User: How does a binder cover a patch of exposed aromatic rings while also satisfying the charged side chains and backbone groups around it? That is the problem at this site on the DNA polymerase beta domain protein region from Cyanobacterium aponinum.

The target sequence: MTTEDIYIKYWQNKIIQQKQKNLEEKKKAREVLNKIKQVLIEEFSVNKIILFGSLLTDKFDEESDIDLAVEGIKKSDFFHAFAVVNDLGIKYMVDLKPLEDLEPYFLEKVLKKGECIYEKN

The starting nanobody: QVQLQESGGGLVQAGGSLRLSCAASERTFSFHIMGWYRQAPGKEREFVATIFKGGFILYADSVKGRFTISRDNAKNTVYLQMNSLKPEDTAVYYCAAYQSRSGGSDTYWGQGTQVTVSS

In silico complex, binder last:
């Protein structure tokens, strides 16, 4: 085993360890997401919740936010909804955005690449 | 303890302009979301504008196109530029902020600044 082989193995192990940490963080975030969803439905009567951002990728980690676009919260209530969701005592900051007020290009990305986790019948 | 202080209110003629400022007492404190609300005599407090740390902005329909919210993250300060003022804009204007989870979970309100628009 050459010196270069030892360095390559060390770096490969570091990458594997980080990927495993990220998978664990995604699982934790998904479990917490159910609590966030319930509060949005029950307290704010939202019509639709779309998950987007890094939680849908392999790059979600301990410092990542949970990105949600929601339909059905009045602009006047949005600051309150943001505060209530982030006061649930969860590890992650929830970056809550109103679906109705997204810029057209960004809205298209959210609808195309996002995961709808709730829609009212 | 973080405190918010509004300034820049006053008396102005209809069609005029004012610029409100809201400064946090602690400049290293990060606010994820900041905003402006107003309350006219005999009315409930109403939403004016909100700005997110990343620059996303919301306006009440009644002020869109006339008011501009902005923030200076280095100074922990939010501004409200009010143009084309109308008598209906007369109110006490309040600053609000929500601190990030790294500094604790709290909502802060300022003491308010009076804006009076004469016809």
């Amino acid at each position: 085993m050459t010196t270069e082989d030892i360095y390559i193995k060390y770096w490969q192990n570091k990458i594997i360890q980080q990927k495993q940490k990220n998978l664990e963080e995604k699982k934790k975030a998904r479990e917490v997401l159910n609590k966030i969803k319930q509060v949005l439905i029950e307290e704010f009567s939202v019509n639709k919740i779309i998950l987007f951002g890094s939680l849908l990728t392999d790059k979600f980690d301990e410092e990542s936010d949970i990105d949600l676009a929601v339909e059905g919260i009045k602009k006047s209530d949005f600051f309150h909804a943001f505060a209530v969701v982030n006061d649930l005592g969860i590890k992650y900051m929830v970056d809550l955005k109103p679906l109705e007020d997204l810029e057209p290009y960004f809205l298209e990305k959210v609808l195309k690449k996002g995961e709808c986790i709730y829609e009212k019948n | 303890q973080v405190q918010l202080q509004e300034s820049g209110g006053g008396l102005v003629q209809a069609g005029g302009s004012l610029r409100l400022s809201c400064a946090a007492s602690e400049r290293t404190f990060s606010f994820h979301i900041m905003g402006w609300y107003r309350q006219a005599p005999g009315k409930e407090r109403e939403f004016v504008a909100t700005i997110f740390k990343g620059g996303f902005i919301l306006y009440a329909d009644s002020v869109k196109g006339r008011f501009t919210i902005s923030r200076d993250n280095a100074k922990n300060t939010v501004y409200l530029q009010m143009n084309s003022l109308k008598p209906e804009d007369t109110a006490v204007y309040y600053c609000a902020a929500y601190q990030s989870r790294s500094g604790g979970s709290d909502t802060y309100w300022g003491q308010g600044t009076q804006v009076t628009v004469s016809s």

Model: In the starting model, binder Ile33, Phe52 and Tyr98 help cover a helical patch formed by target Phe78, Phe79 and Phe82. Binder Phe56 lies against target Pro98 and its neighbours, and binder Asp61 forms a salt bridge with target Lys75. Numbering runs sequentially along each chain and follows no antibody scheme. All structures and effects on binding here are computed, not measured.

User: Would you expect Y98S to loosen this binder's hold on the target?

Model: Yes, the predicted hold loosens greatly. Binder Tyr98, in CDR3, lies along target Phe79, Phe82, Ala83, Asn86 and Asp87, hydrogen bonding to Asp87 and the backbone of Asn86. Serine retains only the phenylalanine contacts. Binder Ser100 and Ser105 pick up hydrogen bonds to the helix, but these apparently cannot replace a broad ring with a polar tip. Tyr98 stays.

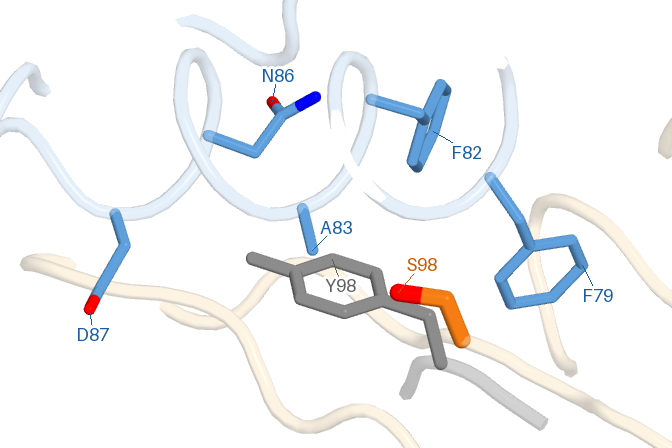
Y98S beside target Phe79, Phe82, Ala83, Asn86 and Asp87, with the old side chain gray, the new one orange and target residues blue. In every panel, a dashed line is a polar contact in that particular model; a bond that most other predictions lack is treated as absent in the text.

User: Tell me whether the I33M variant gains or loses affinity for the target.

Model: It loses a great deal of predicted affinity. Binder Ile33, in CDR1, rests on target Phe79 and Phe82. The methionine variant cannot be placed reliably on the target, so there are no new contacts to explain the loss. The starting design remains the parent sequence.

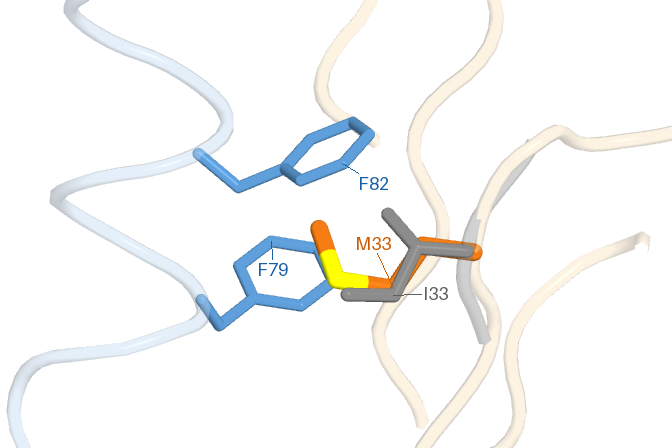
I33M with target Phe79 and Phe82.

User: Does F56Y make the binder stick better to the target?

Model: No, it makes predicted binding worse. Binder Phe56, in CDR2, contacts target Lys97, Pro98, Asp101 and Leu102. Tyrosine adds a hydrogen bond to the backbone of Asp101 but gives up the packing against that residue and Pro98. Accommodating the hydroxyl may draw the ring out of a better fit, so Phe56 stays.

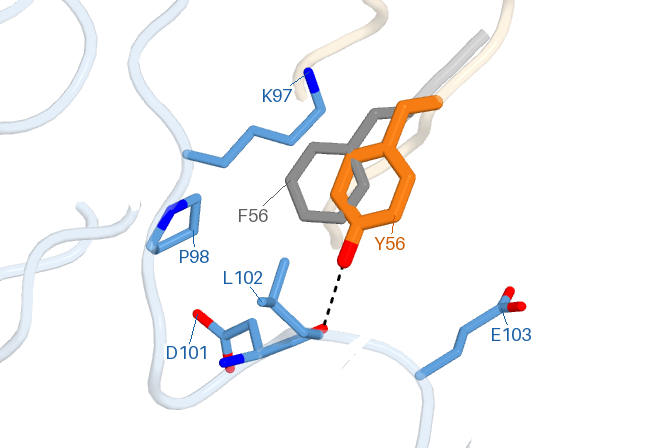
F56Y among target Lys97, Pro98, Asp101, Leu102 and Glu103.

User: Consider S100K. Does it raise, lower, or preserve binding?

Model: It raises predicted binding. Binder Ser100, in CDR3, only grazes target Met93. Lysine lies against target Asn86 and Met93 and hydrogen bonds to the backbones of Asn86 and Ile90, where the helix gives way to a loop. Helix ends often expose carbonyl oxygens, and a long side chain tipped with a positive donor probably suits them. S100K joins the parent sequence.

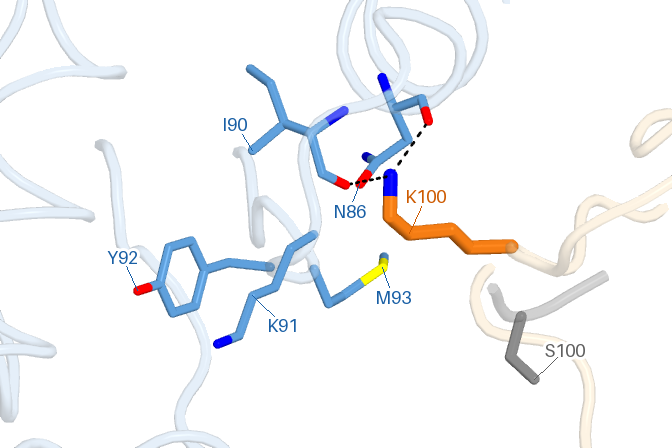
S100K near target Asn86 and the loop from Ile90 to Met93.

User: H32N: keep or toss, binding-wise?

Model: Either, since predicted binding is about the same. Binder His32, in CDR1, touches target Phe82 and Met93, and asparagine does too. The ring seems unnecessary for those contacts, but with no gain the parent sequence retains histidine.

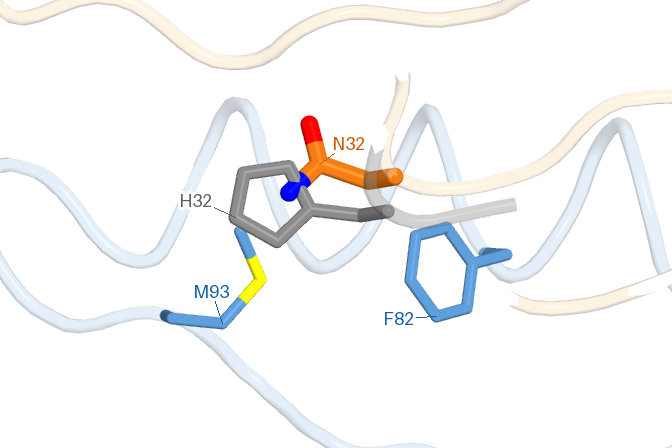
H32N with target Phe82 and Met93.

User: With Lys100 now in the binder, would you expect I33M to loosen its hold?

Model: Yes, the modelled hold loosens. Methionine meets target Phe79 and Phe82 just as isoleucine does. Elsewhere, binder Tyr37 gains contact with target Phe79, while binder Lys100 stops resting on target Asn86. A more flexible side chain may fit this parent sequence less well, though the contacts do not settle the cause. Ile33 stays.

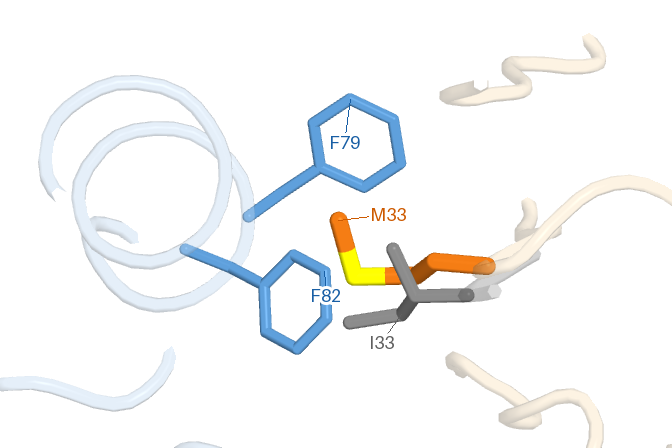
I33M beside target Phe79 and Phe82.

User: Tell me whether the S30G variant gains or loses affinity.

Model: Neither; computed affinity is essentially unchanged. Binder position 30, in CDR1, makes no lasting contact with the target as serine or as glycine, so there is probably little to lose. The edit is not carried forward.

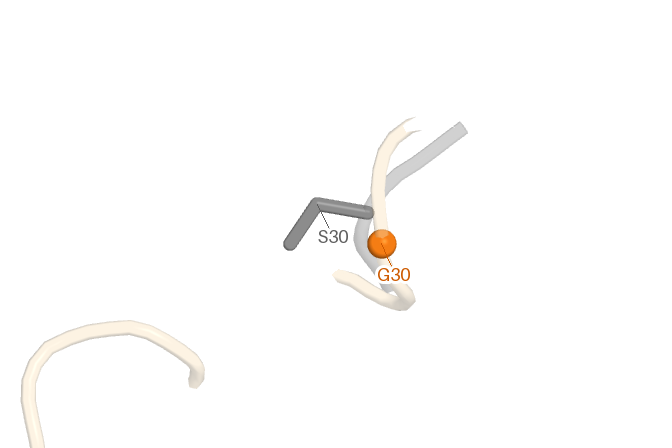
S30G, with no target residue close enough to be drawn.

User: Does K100I make the binder stick better?

Model: No, predicted binding becomes far worse. Isoleucine still touches target Asn86 and Met93, but lysine's hydrogen bonds to the backbones of target Asn86 and Ile90 disappear. This suggests that the amino group supplies much of the benefit, and Lys100 stays in the binder.

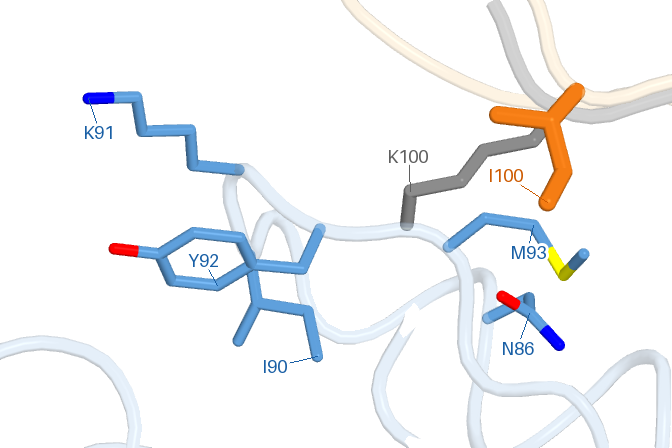
K100I with target Asn86, Ile90 and Met93.

User: Consider K100L. Does it raise, lower, or preserve binding?

Model: It lowers predicted binding sharply. Leucine branches farther from the backbone than isoleucine, yet it likewise keeps contact with target Asn86 and Met93 and loses the hydrogen bonds. Reshaping the hydrocarbon apparently cannot make up for a missing donor, and the edit is dropped.

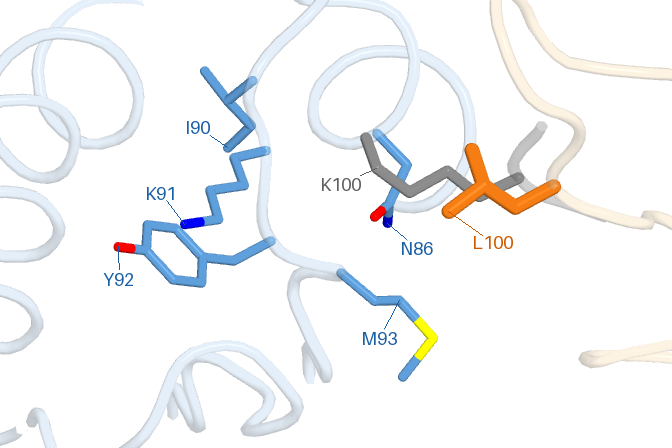
K100L beside target Asn86, Ile90 and Met93.

User: K100V: keep or toss, binding-wise?

Model: Toss; modelled binding worsens greatly. The smaller valine also reaches target Asn86 and Met93 without bonding to the backbone, so excess bulk is unlikely to be the trouble. A new contact between binder Ser105 and target Asp87 does not rescue it.

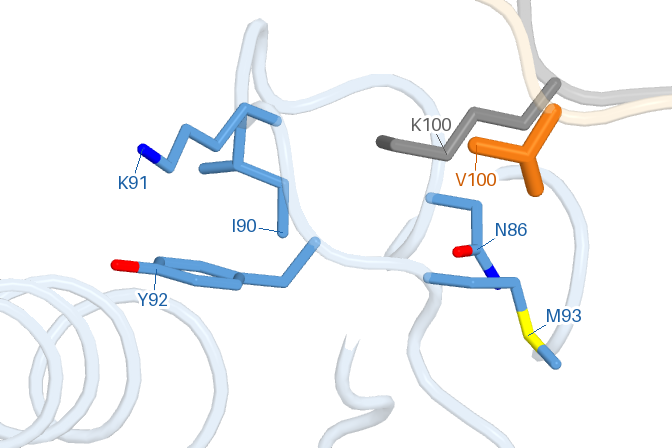
K100V near target Asn86, Ile90 and Met93.

User: Would you expect T107I to loosen the binder's hold?

Model: Yes, it is predicted to loosen. Binder Thr107, in CDR3, sits against target Phe79. Isoleucine keeps that contact and adds target Ala83, while binder Tyr37 also reaches Phe79. These gains do not explain the loss, and they caution against judging an edit by added contact alone. Thr107 stays.

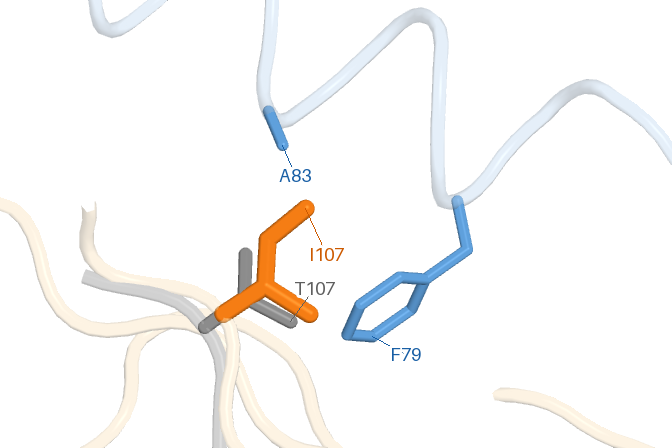
T107I with target Phe79 and Ala83.

User: Tell me whether the K100Y variant gains or loses affinity.

Model: It loses predicted affinity by a wide margin. Tyrosine contacts target Asn86, Tyr92 and Met93 and hydrogen bonds to the backbones of Ile90 and Lys91, so simply having a donor is not enough. It lacks lysine's positive charge and its bond to the Asn86 backbone, and either could be what matters. The parent sequence keeps lysine.

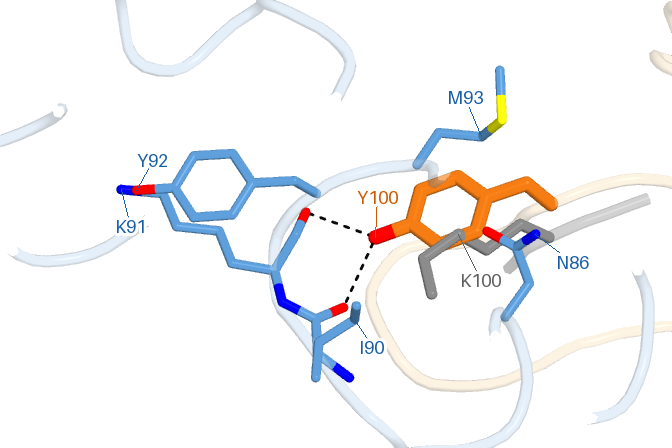
K100Y among target Asn86, Ile90, Lys91, Tyr92 and Met93.

User: Does Y98W make the binder stick better?

Model: No, computed binding is worse. Tryptophan covers much the same stretch of helix as binder Tyr98 and extends to target Met93, but loses the packing and hydrogen bond with target Asp87. Binder His32 also loses contact with target Phe82, and binder Lys100 no longer rests on target Asn86. The larger ring may unsettle its neighbours as well as lacking the hydroxyl, so tyrosine stays.

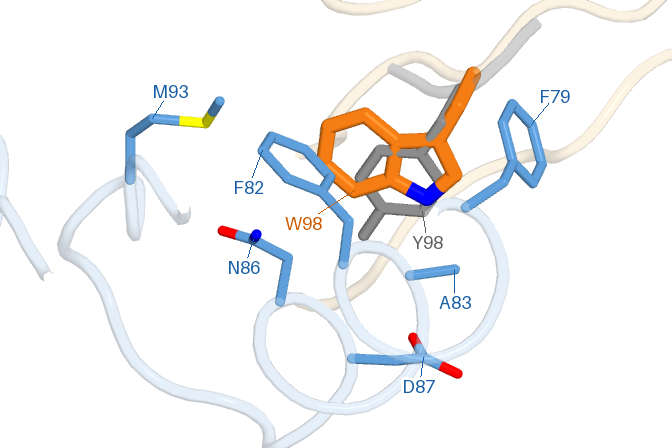
Y98W with target Phe79, Phe82, Ala83, Asn86, Asp87 and Met93.

User: Consider F56K. Does it raise, lower, or preserve binding?

Model: It lowers predicted binding severely. Binder Phe56 lies against target Lys97, Pro98, Asp101 and Leu102, whereas the lysine variant has no trustworthy bound arrangement. Losing the ring and bringing a positive charge near Lys97 are plausible causes, but no modelled contacts confirm them. Phe56 stays.

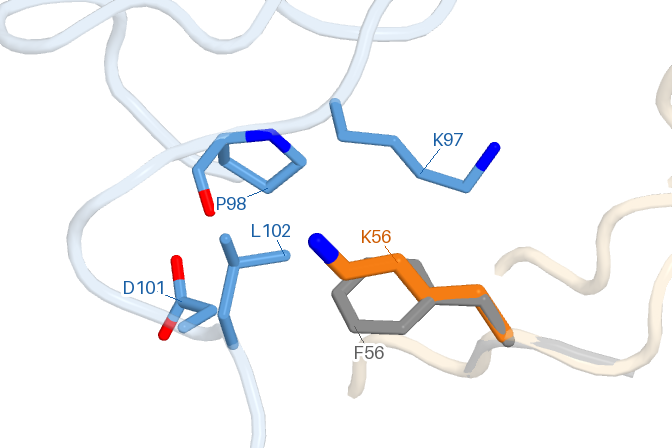
F56K laid onto the parent sequence's pose, with target Lys97, Pro98, Asp101 and Leu102.

User: F52Y: keep or toss, binding-wise?

Model: Either; expected binding hardly moves. Binder Phe52, in CDR2, touches target Phe78 and Phe82. Tyrosine keeps Phe82, trades Phe78 for target Leu96 and Lys97, and hydrogen bonds to the Leu96 backbone. Nearby, binder Phe56 parts from target Asp101 and binder Leu58 from target Phe78. Gains and losses seem to cancel, and the parent sequence is unchanged.

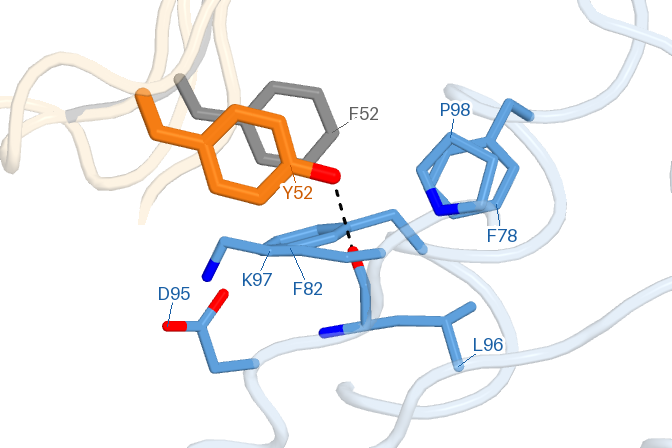
F52Y among target Phe78, Phe82, Asp95, Leu96, Lys97 and Pro98.

User: Would you expect F52D to loosen the binder's hold?

Model: No, it tightens the predicted hold. Aspartate gives up the ring's contacts with target Phe78 and Phe82 and forms a salt bridge with target Lys97, although it also sits near the negative charge of target Asp95. Binder Ile33 now reaches target Phe78, and binder Tyr37 reaches target Phe79.

The salt bridge and repacking probably outweigh the repulsion. The Tyr37 contact is unlikely to be enough by itself, since it also appears in variants predicted to bind worse. F52D joins S100K in the parent sequence.

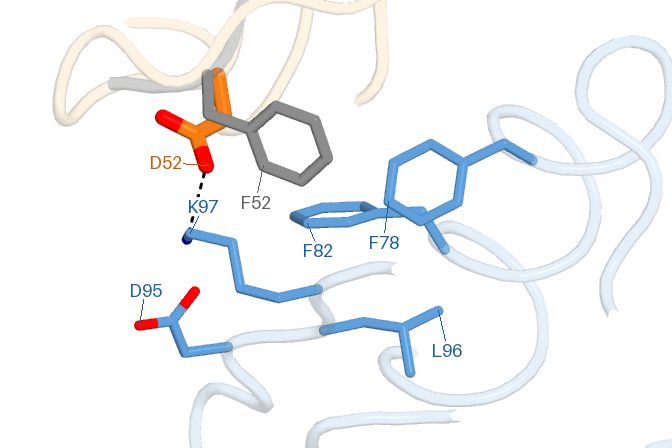
F52D with target Phe78, Phe82, Asp95, Leu96 and Lys97.

User: Tell me whether I33M gains or loses affinity on this parent sequence.

Model: Neither; predicted affinity stays about level. Isoleucine and methionine both contact target Phe78, Phe79 and Phe82 here. The edit is unfavorable in the earlier backgrounds, so removing the ring at binder position 52 may leave room for methionine, or the interface may simply be more tolerant. Without a gain, Ile33 stays.

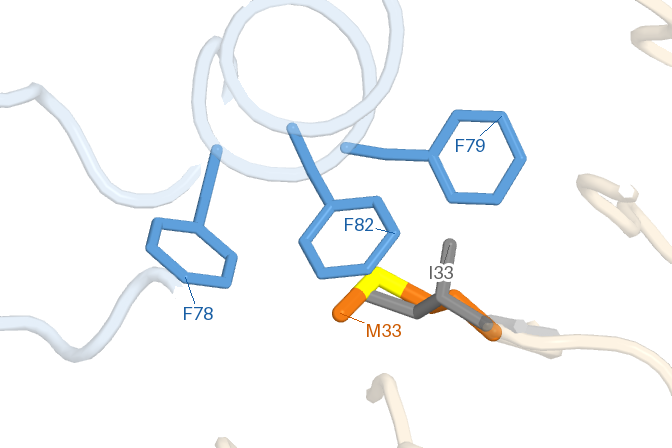
I33M with target Phe78, Phe79 and Phe82.

User: Does S102G make the binder stick better?

Model: No, modelled binding stays roughly where it is. Binder position 102 lies in CDR3, but neither serine nor glycine engages the target consistently, which probably explains the indifference. Serine is retained.

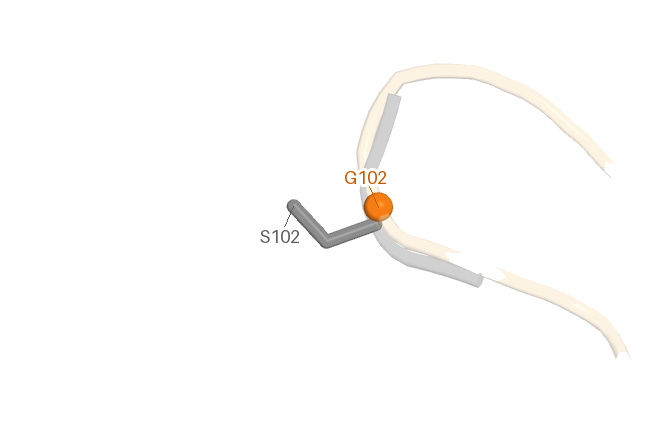
S102G, with no target residue near enough to be shown.

User: Which design comes out best overall?

Model: The F52D/S100K nanobody does. It is predicted to bind far better than the starting design, and its interface is modelled with confidence.

Its sequence: QVQLQESGGGLVQAGGSLRLSCAASERTFSFHIMGWYRQAPGKEREFVATIDKGGFILYADSVKGRFTISRDNAKNTVYLQMNSLKPEDTAVYYCAAYQKRSGGSDTYWGQGTQVTVSS

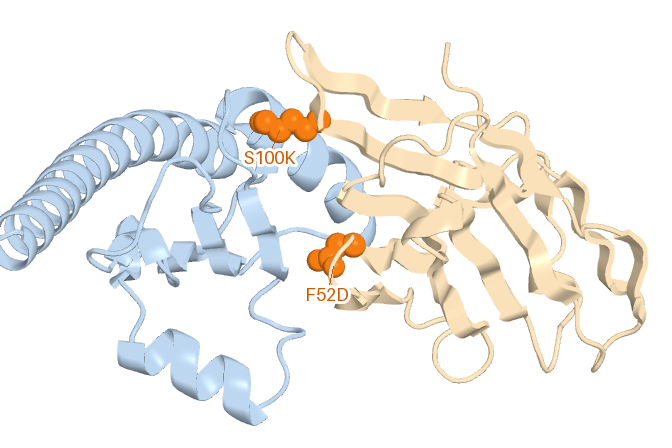
The whole final complex, with the target pale blue, the binder pale orange and the F52D/S100K side chains as orange spheres.

User: What does this target want from a binder?

Model: The predictions favor a hydrophobic centre with well-placed charges at its edges. Binder Ile33 and Tyr98 cover the target's phenylalanine patch, with tyrosine offering both a ring and a hydrogen bond to target Asp87. Binder position 56 does best with a plain phenyl ring against target Pro98 and Leu102. At the edges, the favored binder residues are lysine at 100, for the backbone at the end of the target helix, and aspartate at 52, for target Lys97. Binder Phe47, Tyr59 and Asp61 also engage target Lys75, though no variant tests them.

The predictions argue against aliphatic residues or tyrosine at binder position 100, serine or tryptophan at 98, tyrosine or lysine at 56, and isoleucine at 107. Methionine at 33 is neutral at best and depends on the surrounding sequence. Asparagine at 32 and glycine at 30 or 102 are tolerated but bring no predicted gain.